# Substitutions at a nanobody interface

Our target was a bacterial gamma carbonic anhydrase family protein.

Target sequence: MNVQGAVVLAFEDRVPRIDPGAWVAHGATVIGDVRLAARASVWYGTVVRGDDAPITIGANSNVQDGSVLHADPGYPLHIAENVTVGHRAVLHGCVVERDCLIGMGAVLLNGCRVGAGSLVAAGALLREGTVVPPGSLVAGMPATVRRPVGDAESALITESWHEYVDKADRHRRVVPVDPRARGPVPRSAAPDGGEGREEL

Starting nanobody, numbered sequentially along the chain: QLQLVESGGGLVQPGGSLRLSCEASGFTSGIYLSGWYRQAPGKQRELVAFITRGGWLVYADSVKGRFTISRDNAKNTVYLQMNSLRPEDTAIYYCAALLELRGDYEMYWGKGTPVTVSS

Co-folded model of the target and the binder:
């Protein structure tokens, strides 16, 4: 069971549905009508609150540390597959289609739709009802479409969700330690078949 | 502000090898990925290979198994090892880097280094 330190709560008759292959980090909070698909991950300190409308997080997608996901009535929050949501993002009642990267600190308000294969730059503000065409690079406060996503940005997007699927699998095995304790430090179980890619 | 300088191009026989280098200088801390494009006469510029900051590798199908991209972060240099060269690899090879500046993304290019594969 990977819920030690995570807070997973029913709100009234709405109960989170978390795929067995998904991961919710220590210190994350998941409340109400929330669905996490296979290999989805919710990272440390993130809040996902599905009390007013449903929230879905698609396969292989990650919602990184300290993010806040909420939705108003009539504005369900949908994150499709292969999406990265960077640190401390705020997603509120929006739709993010597959293979997008949402930069750290971005804010997406009710009714936004981010078309497949798009990159939302760090700190961007998408005002209510903003529609981003597929394959767009979007930046600024308020955000505007700057140009199409090219091969380089697509590579960045693909790397990001693959790396976070791997990272989440490794992080599900972390163990608490007392650094002042005498004796060997407990070891996390290694994942099978690790790849020899250059990371960090 | 960022400068990319390619080297290592030249004339080589089919089946031979070349190693291209791209040294970055200036504002290198903002580079998210770097690599190589090529442009043959009369053709559009096409992707050859990228390496991301995190070490993710991307290759065009036409070069998989023959070309290897690598880097030396201490020298701010990206390499393209080209083995089993074919006449269709003849092109000007451009170093490219993707930078993020203040939440925007911009592609920077070198001047290019010509590679000719001919008997």
């Amino acid at each position: 069971m990977n819920v030690q330190g995570a807070v997973v709560l029913a709100f009234e008759d709405r109960v989170p549905r978390i795929d067995p292959g998904a991961w919710v980090a220590h210190g994350a909070t998941v409340i109400g009508d929330v669905r996490l698909a296979a290999r989805a991950s919710v990272w440390y300190g993130t809040v996902v609150r599905g009390d007013d409308a449903p929230i879905t997080i698609g396969a292989n997608s990650n919602v990184q540390d300290g993010s806040v996901l909420h939705a108003d009535p009539g504005y369900p929050l949908h994150i499709a597959e292969n999406v990265t949501v960077g640190h401390r993002a705020v997603l509120h009642g929006c739709v993010v289609e597959r293979d997008c990267l949402i930069g750290m600190g971005a804010v997406l308000l009710n009714g936004c739709r981010v078309g497949a294969g798009s990159l939302v730059a760090a700190g961007a503000l998408l005002r209510e009802g903003t529609v981003v065409p597929p394959g767009s690079l979007v930046a600024g406060m308020p955000a505007t479409v700057r140009r199409p996503v090219g091969d380089a940005e697509s590579a960045l997007i693909t790397e990001s969700w693959h790396e976070y699927v791997d990272k989440a699998d490794r992080h599900r095995r972390v163990v608490p330690v007392d650094p002042r304790a005498r004796g060997p430090v407990p070891r996390s179980a290694a994942p099978d078949g690790g790849e020899g890619r250059e990371e960090l | 502000q960022l400068q990319l300088v390619e080297s290592g191009g030249g004339l080589v026989q089919p089946g031979g090898s070349l190693r291209l280098s791209c040294e970055a200088s200036g504002f290198t801390s903002g580079i998210y990925l770097s690599g190589w494009y090529r442009q043959a006469p009369g053709k559009q510029r096409e992707l050859v290979a990228f390496i991301t900051r995190g070490g993710w590798l991307v290759y065009a199908d036409s070069v998989k198994g023959r070309f290897t991209i690598s880097r030396d972060n201490a020298k701010n240099t990206v390499y393209l090892q080209m083995n089993s060269l074919r006449p269709e690899d003849t092109a000007i090879y451009y170093c490219a880097a993707l930078l993020e500046l203040r939440g925007d993304y911009e592609m920077y290019w070198g001047k290019g280094t010509p590679v000719t594969v001919s008997s």

Every structure and binding change here was predicted by a model, and none was measured.

## Trial 1

We began with L33M+G55Y+D104W. The binder's L33 rested on target A152, G55 grazed target E159, and D104 formed a salt bridge with target R146. The modeled complex suggested much looser binding than for the starting design, which remained our incumbent, the best design so far. No reliable pose emerged. Losing the salt bridge may have contributed, since tryptophan carries no charge.

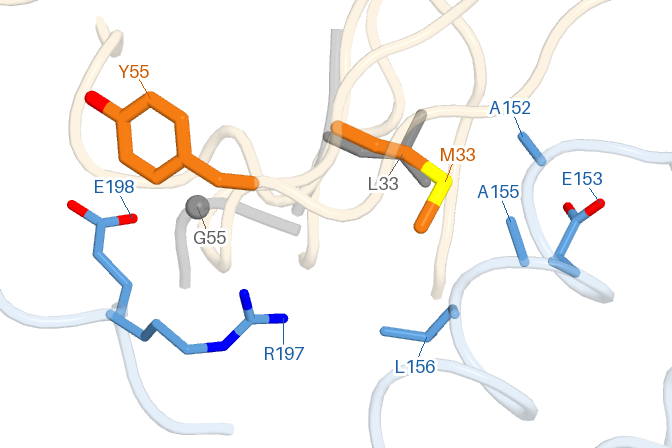
L33M+G55Y near target A152, L156 and R197, with old side chains gray, new ones orange and target residues blue. Here and below, any dashes link polar atoms that lie close in one sampled model; only those that persist from model to model count as bonds in the text.

## Trial 2

Next came G54R+W56F, in CDR2. G54 brushed target E159 and E163, while W56 lay against target E159, H162 and R197. The binder was expected to bind about as tightly, so we kept the incumbent.

R54 made a salt bridge with target E163 but sat near the like-charged target K167. The smaller F56 covered target T158 and E159, giving up H162 and R197, and binder M107 reached target A152. Perhaps gains and losses canceled.

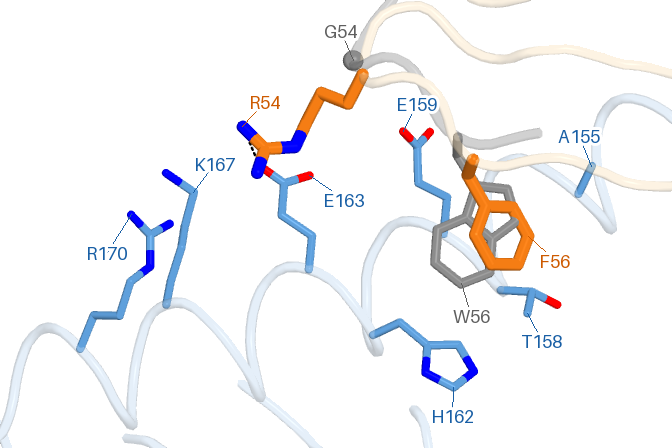
G54R+W56F beside target E159, H162, E163 and K167.

## Trial 3

Y105R+E106L took us to CDR3. Y105 nestled against target L119, L137 and L156, with a backbone hydrogen bond to target R147, which E106 only skimmed. Much predicted affinity was lost, and the binder could not be placed with confidence. Three leucines probably made poor company for a charged arginine, though E106L may have shared the cost.

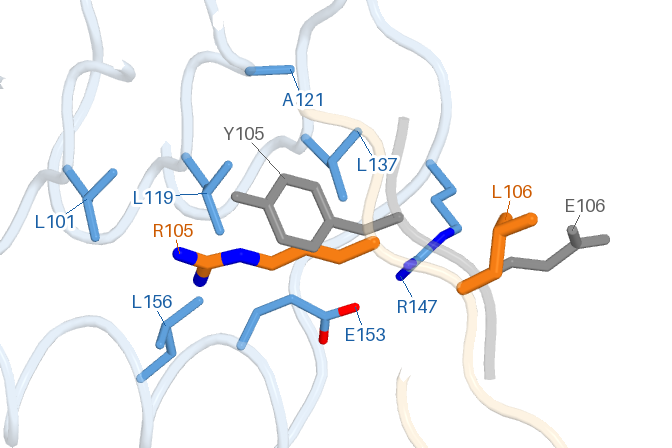
Y105R+E106L laid onto the incumbent's pose, near target L119, L137, R147 and L156.

## Trial 4

What about G54H+G55R+E100A? Both glycines lightly touched target E159, G54 also grazed target E163, and E100 brushed target A122. The model suggested essentially unchanged binding, and the incumbent stayed.

H54 hydrogen-bonded to target E159 and leaned on E163, while binder M107 met target A152. Neither R55 nor A100 held a steady contact. Notice that extra contacts did not guarantee a better prediction.

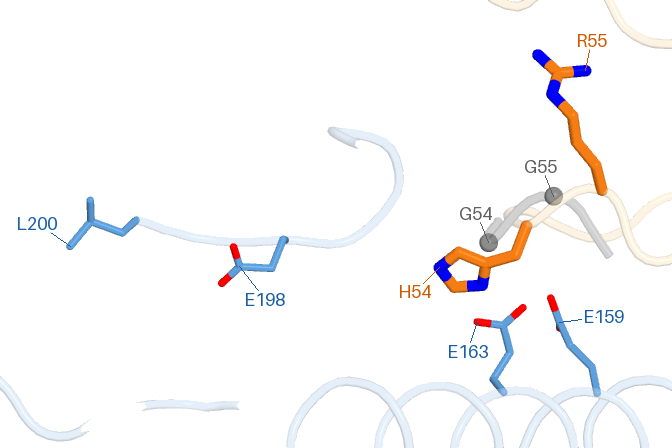
G54H+G55R with target E159, E163 and E198.

## Trial 5

G54W+L98W introduced two tryptophans. G54 lay at the fringe of target E159 and E163, and L98 sat against the target helix at A152 and E153. This binder was expected to bind far less tightly. It had no dependable pose, so crowding against the helix was only a possible explanation.

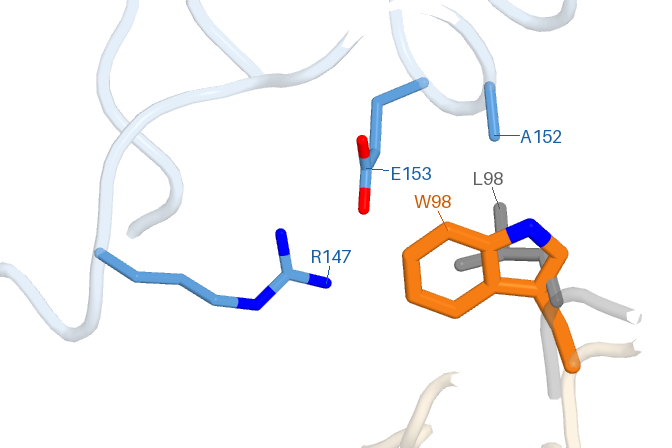
L98W overlaid on the incumbent's pose, beside target R147, A152 and E153.

## Trial 6

G54A+L57R changed two marginal contacts, those of G54 with target E159 and E163 and of L57 with target R197. Predicted affinity fell sharply, with no trustworthy pose. Arginine may have been repelled by target R197, but such faint original contacts did little to explain the size of the loss.

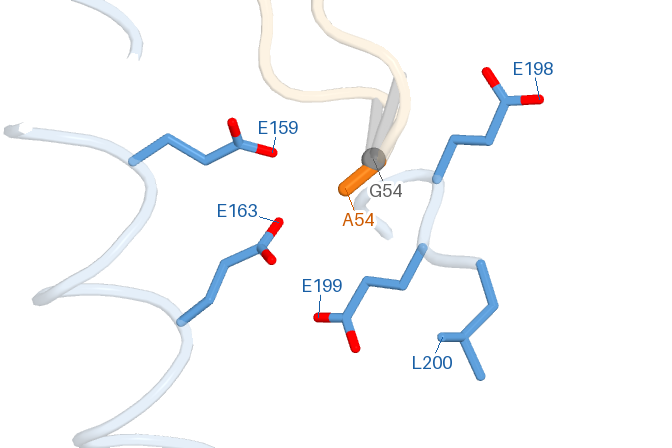
G54A placed on the incumbent's pose, near target E159 and E163.

## Trial 7

Then came L33F+I51R+T52R. L33 touched target A152, I51 had no regular partner, and T52 both packed against and hydrogen-bonded to target E159. The modeling suggested greatly loosened binding and gave no convincing arrangement. You might expect arginine to suit a glutamate, but all three side chains grew, and there may have been too little room.

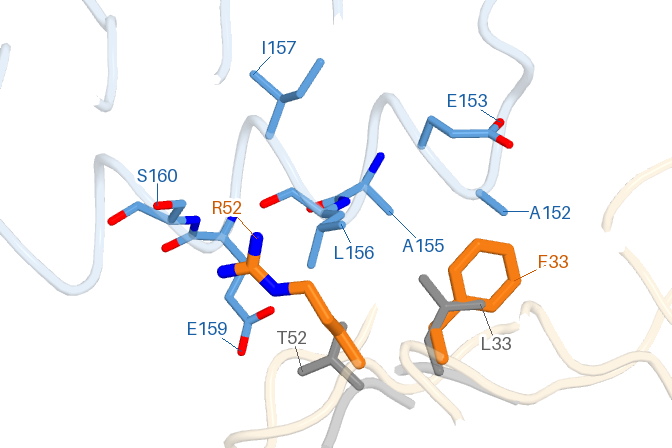
L33F+T52R laid onto the incumbent's pose, against target A152, L156 and E159.

## Trial 8

In G55H+V58W, the old residues only just reached the target, G55 at E159 and V58 at A155. The binder was expected to bind much less tightly. Without a reliable pose, the cause stayed open, although added bulk could have disturbed the shape of CDR2.

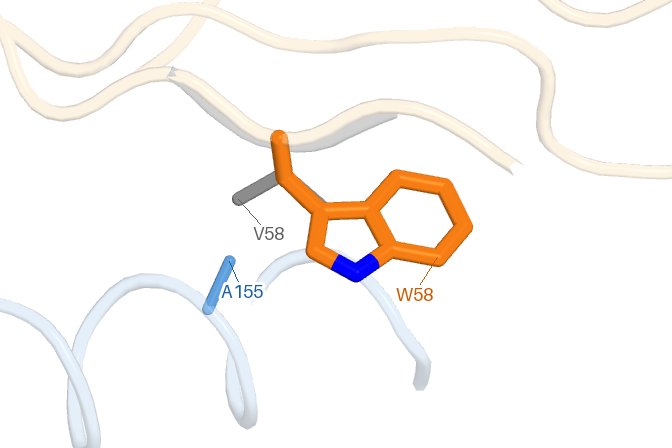
V58W overlaid on the incumbent's pose, next to target A155.

## Trial 9

W56F+G103R spanned two loops. W56 covered target E159, H162 and R197, while G103 skimmed target A121, A122 and A139. Predicted affinity was lost, and the pose became uncertain. W56F had been tolerated alongside G54R, so the accompanying substitution seemed to matter, but we had no contacts to tell us why.

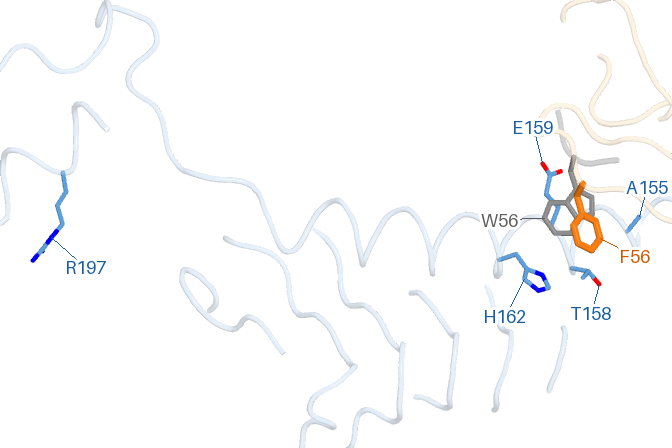
W56F among target T158, E159, H162 and R197.

## Trial 10

Still working from the starting design, we came to L33V+R102N. L33 rested on target A152, and R102 had no lasting contact. The modeled complex suggested tighter binding, and this variant became the incumbent.

V33 touched both A152 and L156 of the target, while N102 found no steady partner. A compact, branched side chain may have suited that nonpolar helix face. Removing a positive charge from CDR3 could also have helped, and we could not separate the two.

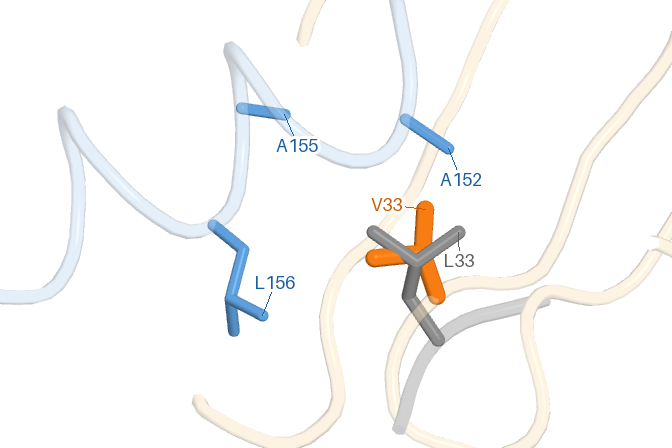
L33V facing target A152, A155 and L156.

## Trial 11

On that new background came V33L+G54N. V33 contacted target A152 and L156, and G54 now had a backbone hydrogen bond to target E159. The binder was expected to bind less tightly.

L33 kept both partners, but N54 merely brushed target E159, E163 and R197, and binder W56 slipped off target T158. Looser CDR2 contacts or a poorer leucine fit might have been responsible.

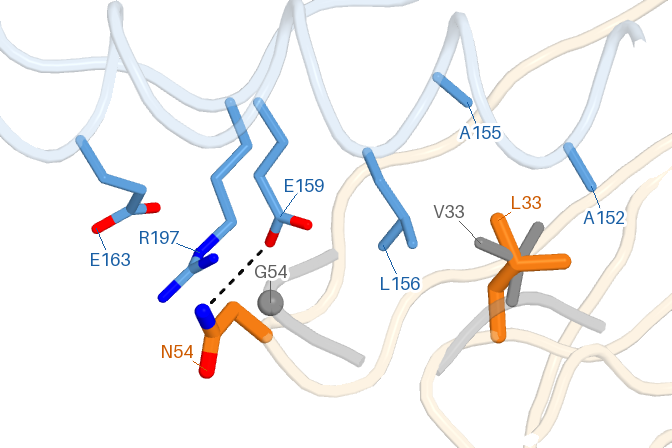
V33L+G54N near target A152, L156, E159 and E163.

## Trial 12

G55D+L98Q followed. In the incumbent, G55 shared a backbone-to-backbone hydrogen bond with target E198, and L98 lay on target A152 and E153. A great deal of predicted affinity was lost, along with any clear pose. Plausibly, aspartate was unwelcome near the target's glutamates, or polar glutamine replaced leucine's packing poorly.

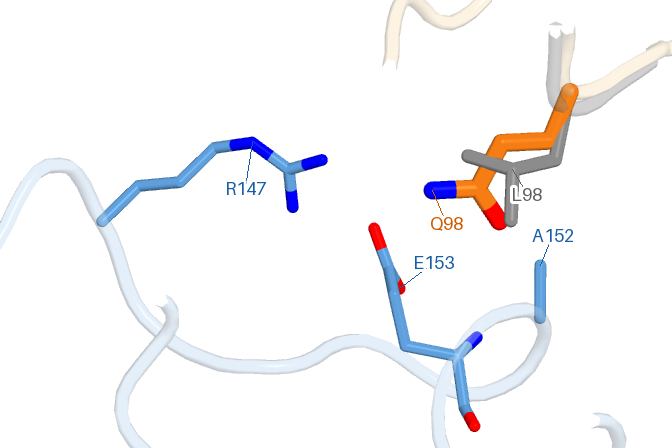
L98Q placed on the incumbent's pose, by target R147, A152 and E153.

## Trial 13

How about G54N+W56F+G103R? G54 had its backbone bond to target E159, W56 spanned target T158, E159, H162 and R197, and G103 grazed target A121 and A122. The model suggested looser binding than the incumbent's.

N54 hydrogen-bonded to target E159 and E163, R103 made only glancing contacts, and binder Y105 and M107 picked up target A121 and A152, respectively. F56, however, lost target H162 and R197, which may have outweighed the gains in this combination.

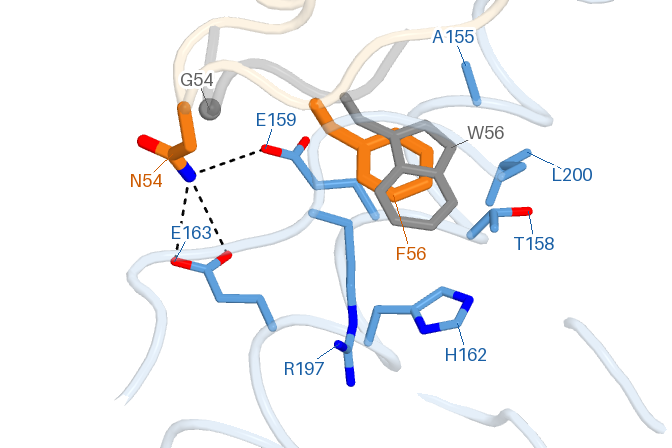
G54N+W56F with target T158, E159, H162 and E163.

## Trial 14

Next was F50R+G54F. F50 packed against target D151 and A152, and G54 bonded through the backbone to target E159. The binder was expected to bind far less tightly.

R50 touched target D151 and A155, leaving A152 and gaining no salt bridge. F54 kept the backbone bond and lay on target E159 and E163, while binder M107 reached target A152. The cost may have come from losing the ring at binder position 50, or from setting a nonpolar ring among acids.

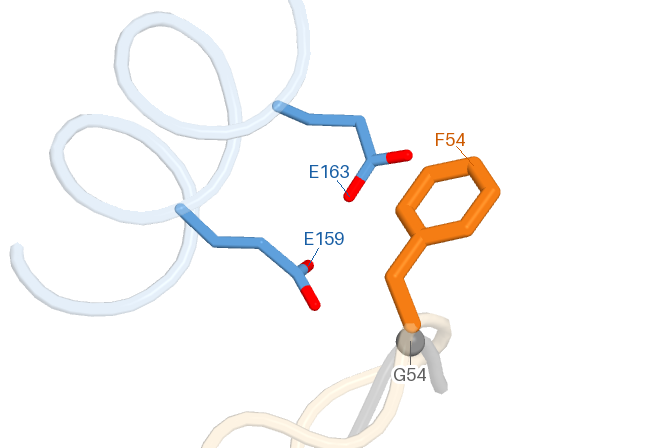
G54F beside target E159 and E163.

## Trial 15

T52I+W56Y+D104Q altered three contact residues. T52 touched target A155 and hydrogen-bonded to E159, W56 stretched across target T158, E159, H162 and R197, and D104 paired with target R146. Predicted affinity dropped steeply.

I52 packed against target A155, L156 and E159 but had no hydroxyl to offer. Y56 kept only target E159, and Q104 scarcely reached target A139 and R146. Binder M107 met target A152, yet new packing apparently could not replace the lost polar bonds and ring coverage.

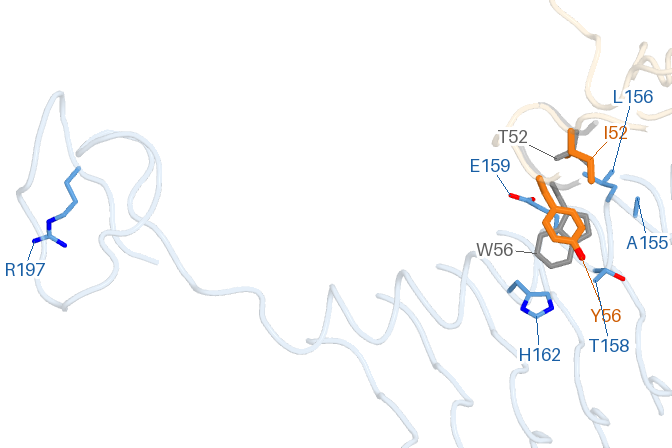
T52I+W56Y near target A155, L156, E159 and H162.

## Trial 16

T52A+D104G shortened the side chains that bonded to target E159 and R146, respectively. The modeled complex suggested loosened binding.

A52 still touched target E159, without the hydrogen bond, and G104 had no stable contact. Binder G55 gained a backbone bond to target E159, and M107 touched target A152. The result again hinted that at least one of the two lost polar links mattered.

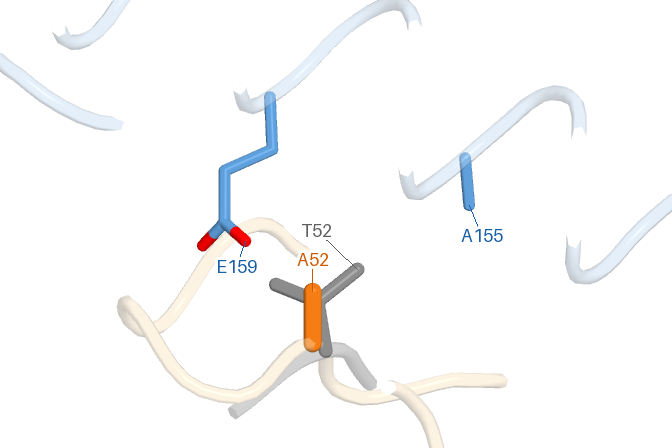
T52A next to target A155 and E159.

## Trial 17

We turned to F50R+L57V+Y105F. F50 sat on target D151 and A152, L57 on target E198 and L200, and Y105 on the target's leucine patch. Predicted affinity was lost.

F105 preserved the leucine contacts and the backbone bond to target R147, and added target A121. R50 again traded target A152 for A155, with binder M107 reaching A152, and V57 lost its partners. Binder positions 50 and 57 therefore seemed likelier causes than the missing hydroxyl.

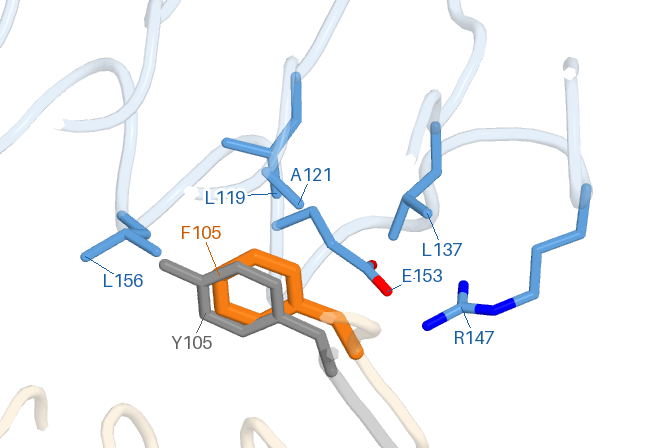
Y105F among target L119, A121, L137 and L156.

## Trial 18

Then came Y32Q+G54N+G103R. Y32 leaned on target L156, G54 had its backbone bond to target E159, and G103 brushed target A121 and A122. The binder was expected to bind more tightly, and it became the incumbent.

Q32 stayed on target L156, N54 made a backbone hydrogen bond to target R197, R103 remained peripheral, and binder Y105 added target A121. Trial 13 had shared G54N+G103R, so the difference pointed to Y32Q, to keeping W56, or to both.

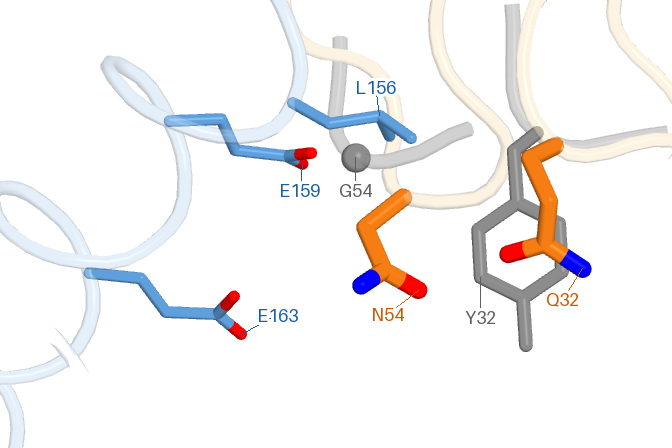
Y32Q+G54N with target L156, E159 and E163.

## What this target wants

The best design carried Y32Q+L33V+G54N+R102N+G103R. It was predicted to bind far more tightly than the start, with a confidently modeled interface.

Final sequence: QLQLVESGGGLVQPGGSLRLSCEASGFTSGIQVSGWYRQAPGKQRELVAFITRNGWLVYADSVKGRFTISRDNAKNTVYLQMNSLRPEDTAIYYCAALLELNRDYEMYWGKGTPVTVSS

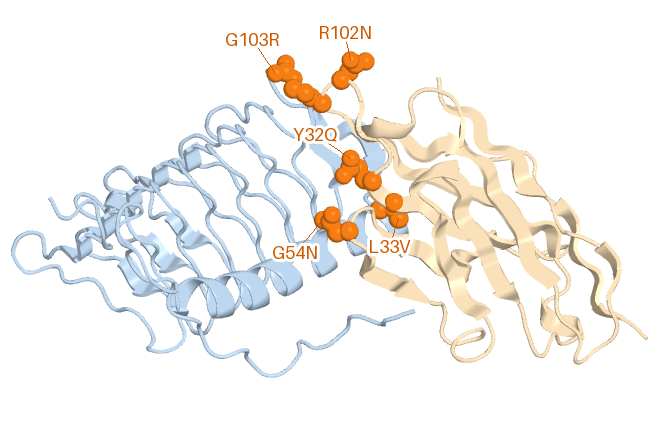
The whole final complex, with the target pale blue, the binder pale orange and side chains differing from the start as orange spheres.

So what did the predictions favor? Along the target helix from D151 to L156, they favored nonpolar packing by binder V33, L47, F50 and L98, joined by Q32 on target L156 and a hydrogen bond from Y37 to target D151. Farther along, they favored a small hydroxyl-bearing T52 for target E159 and a broad W56 ring over target T158, E159 and H162. Binder N54 and L57 engaged the target loop at R197 and E198.

In CDR3, the predictions favored an acidic D104 opposite target R146 and an aromatic residue at 105 against target L119, A121 and L137.

They disfavored combinations that removed that acid, put arginine at binder positions 50, 52 or 105, enlarged residue 33, or replaced L57 or L98. Because every trial changed several residues, these preferences remained inferences. Both predicted gains left T52, W56, D104 and Y105 intact and adjusted the residues around them.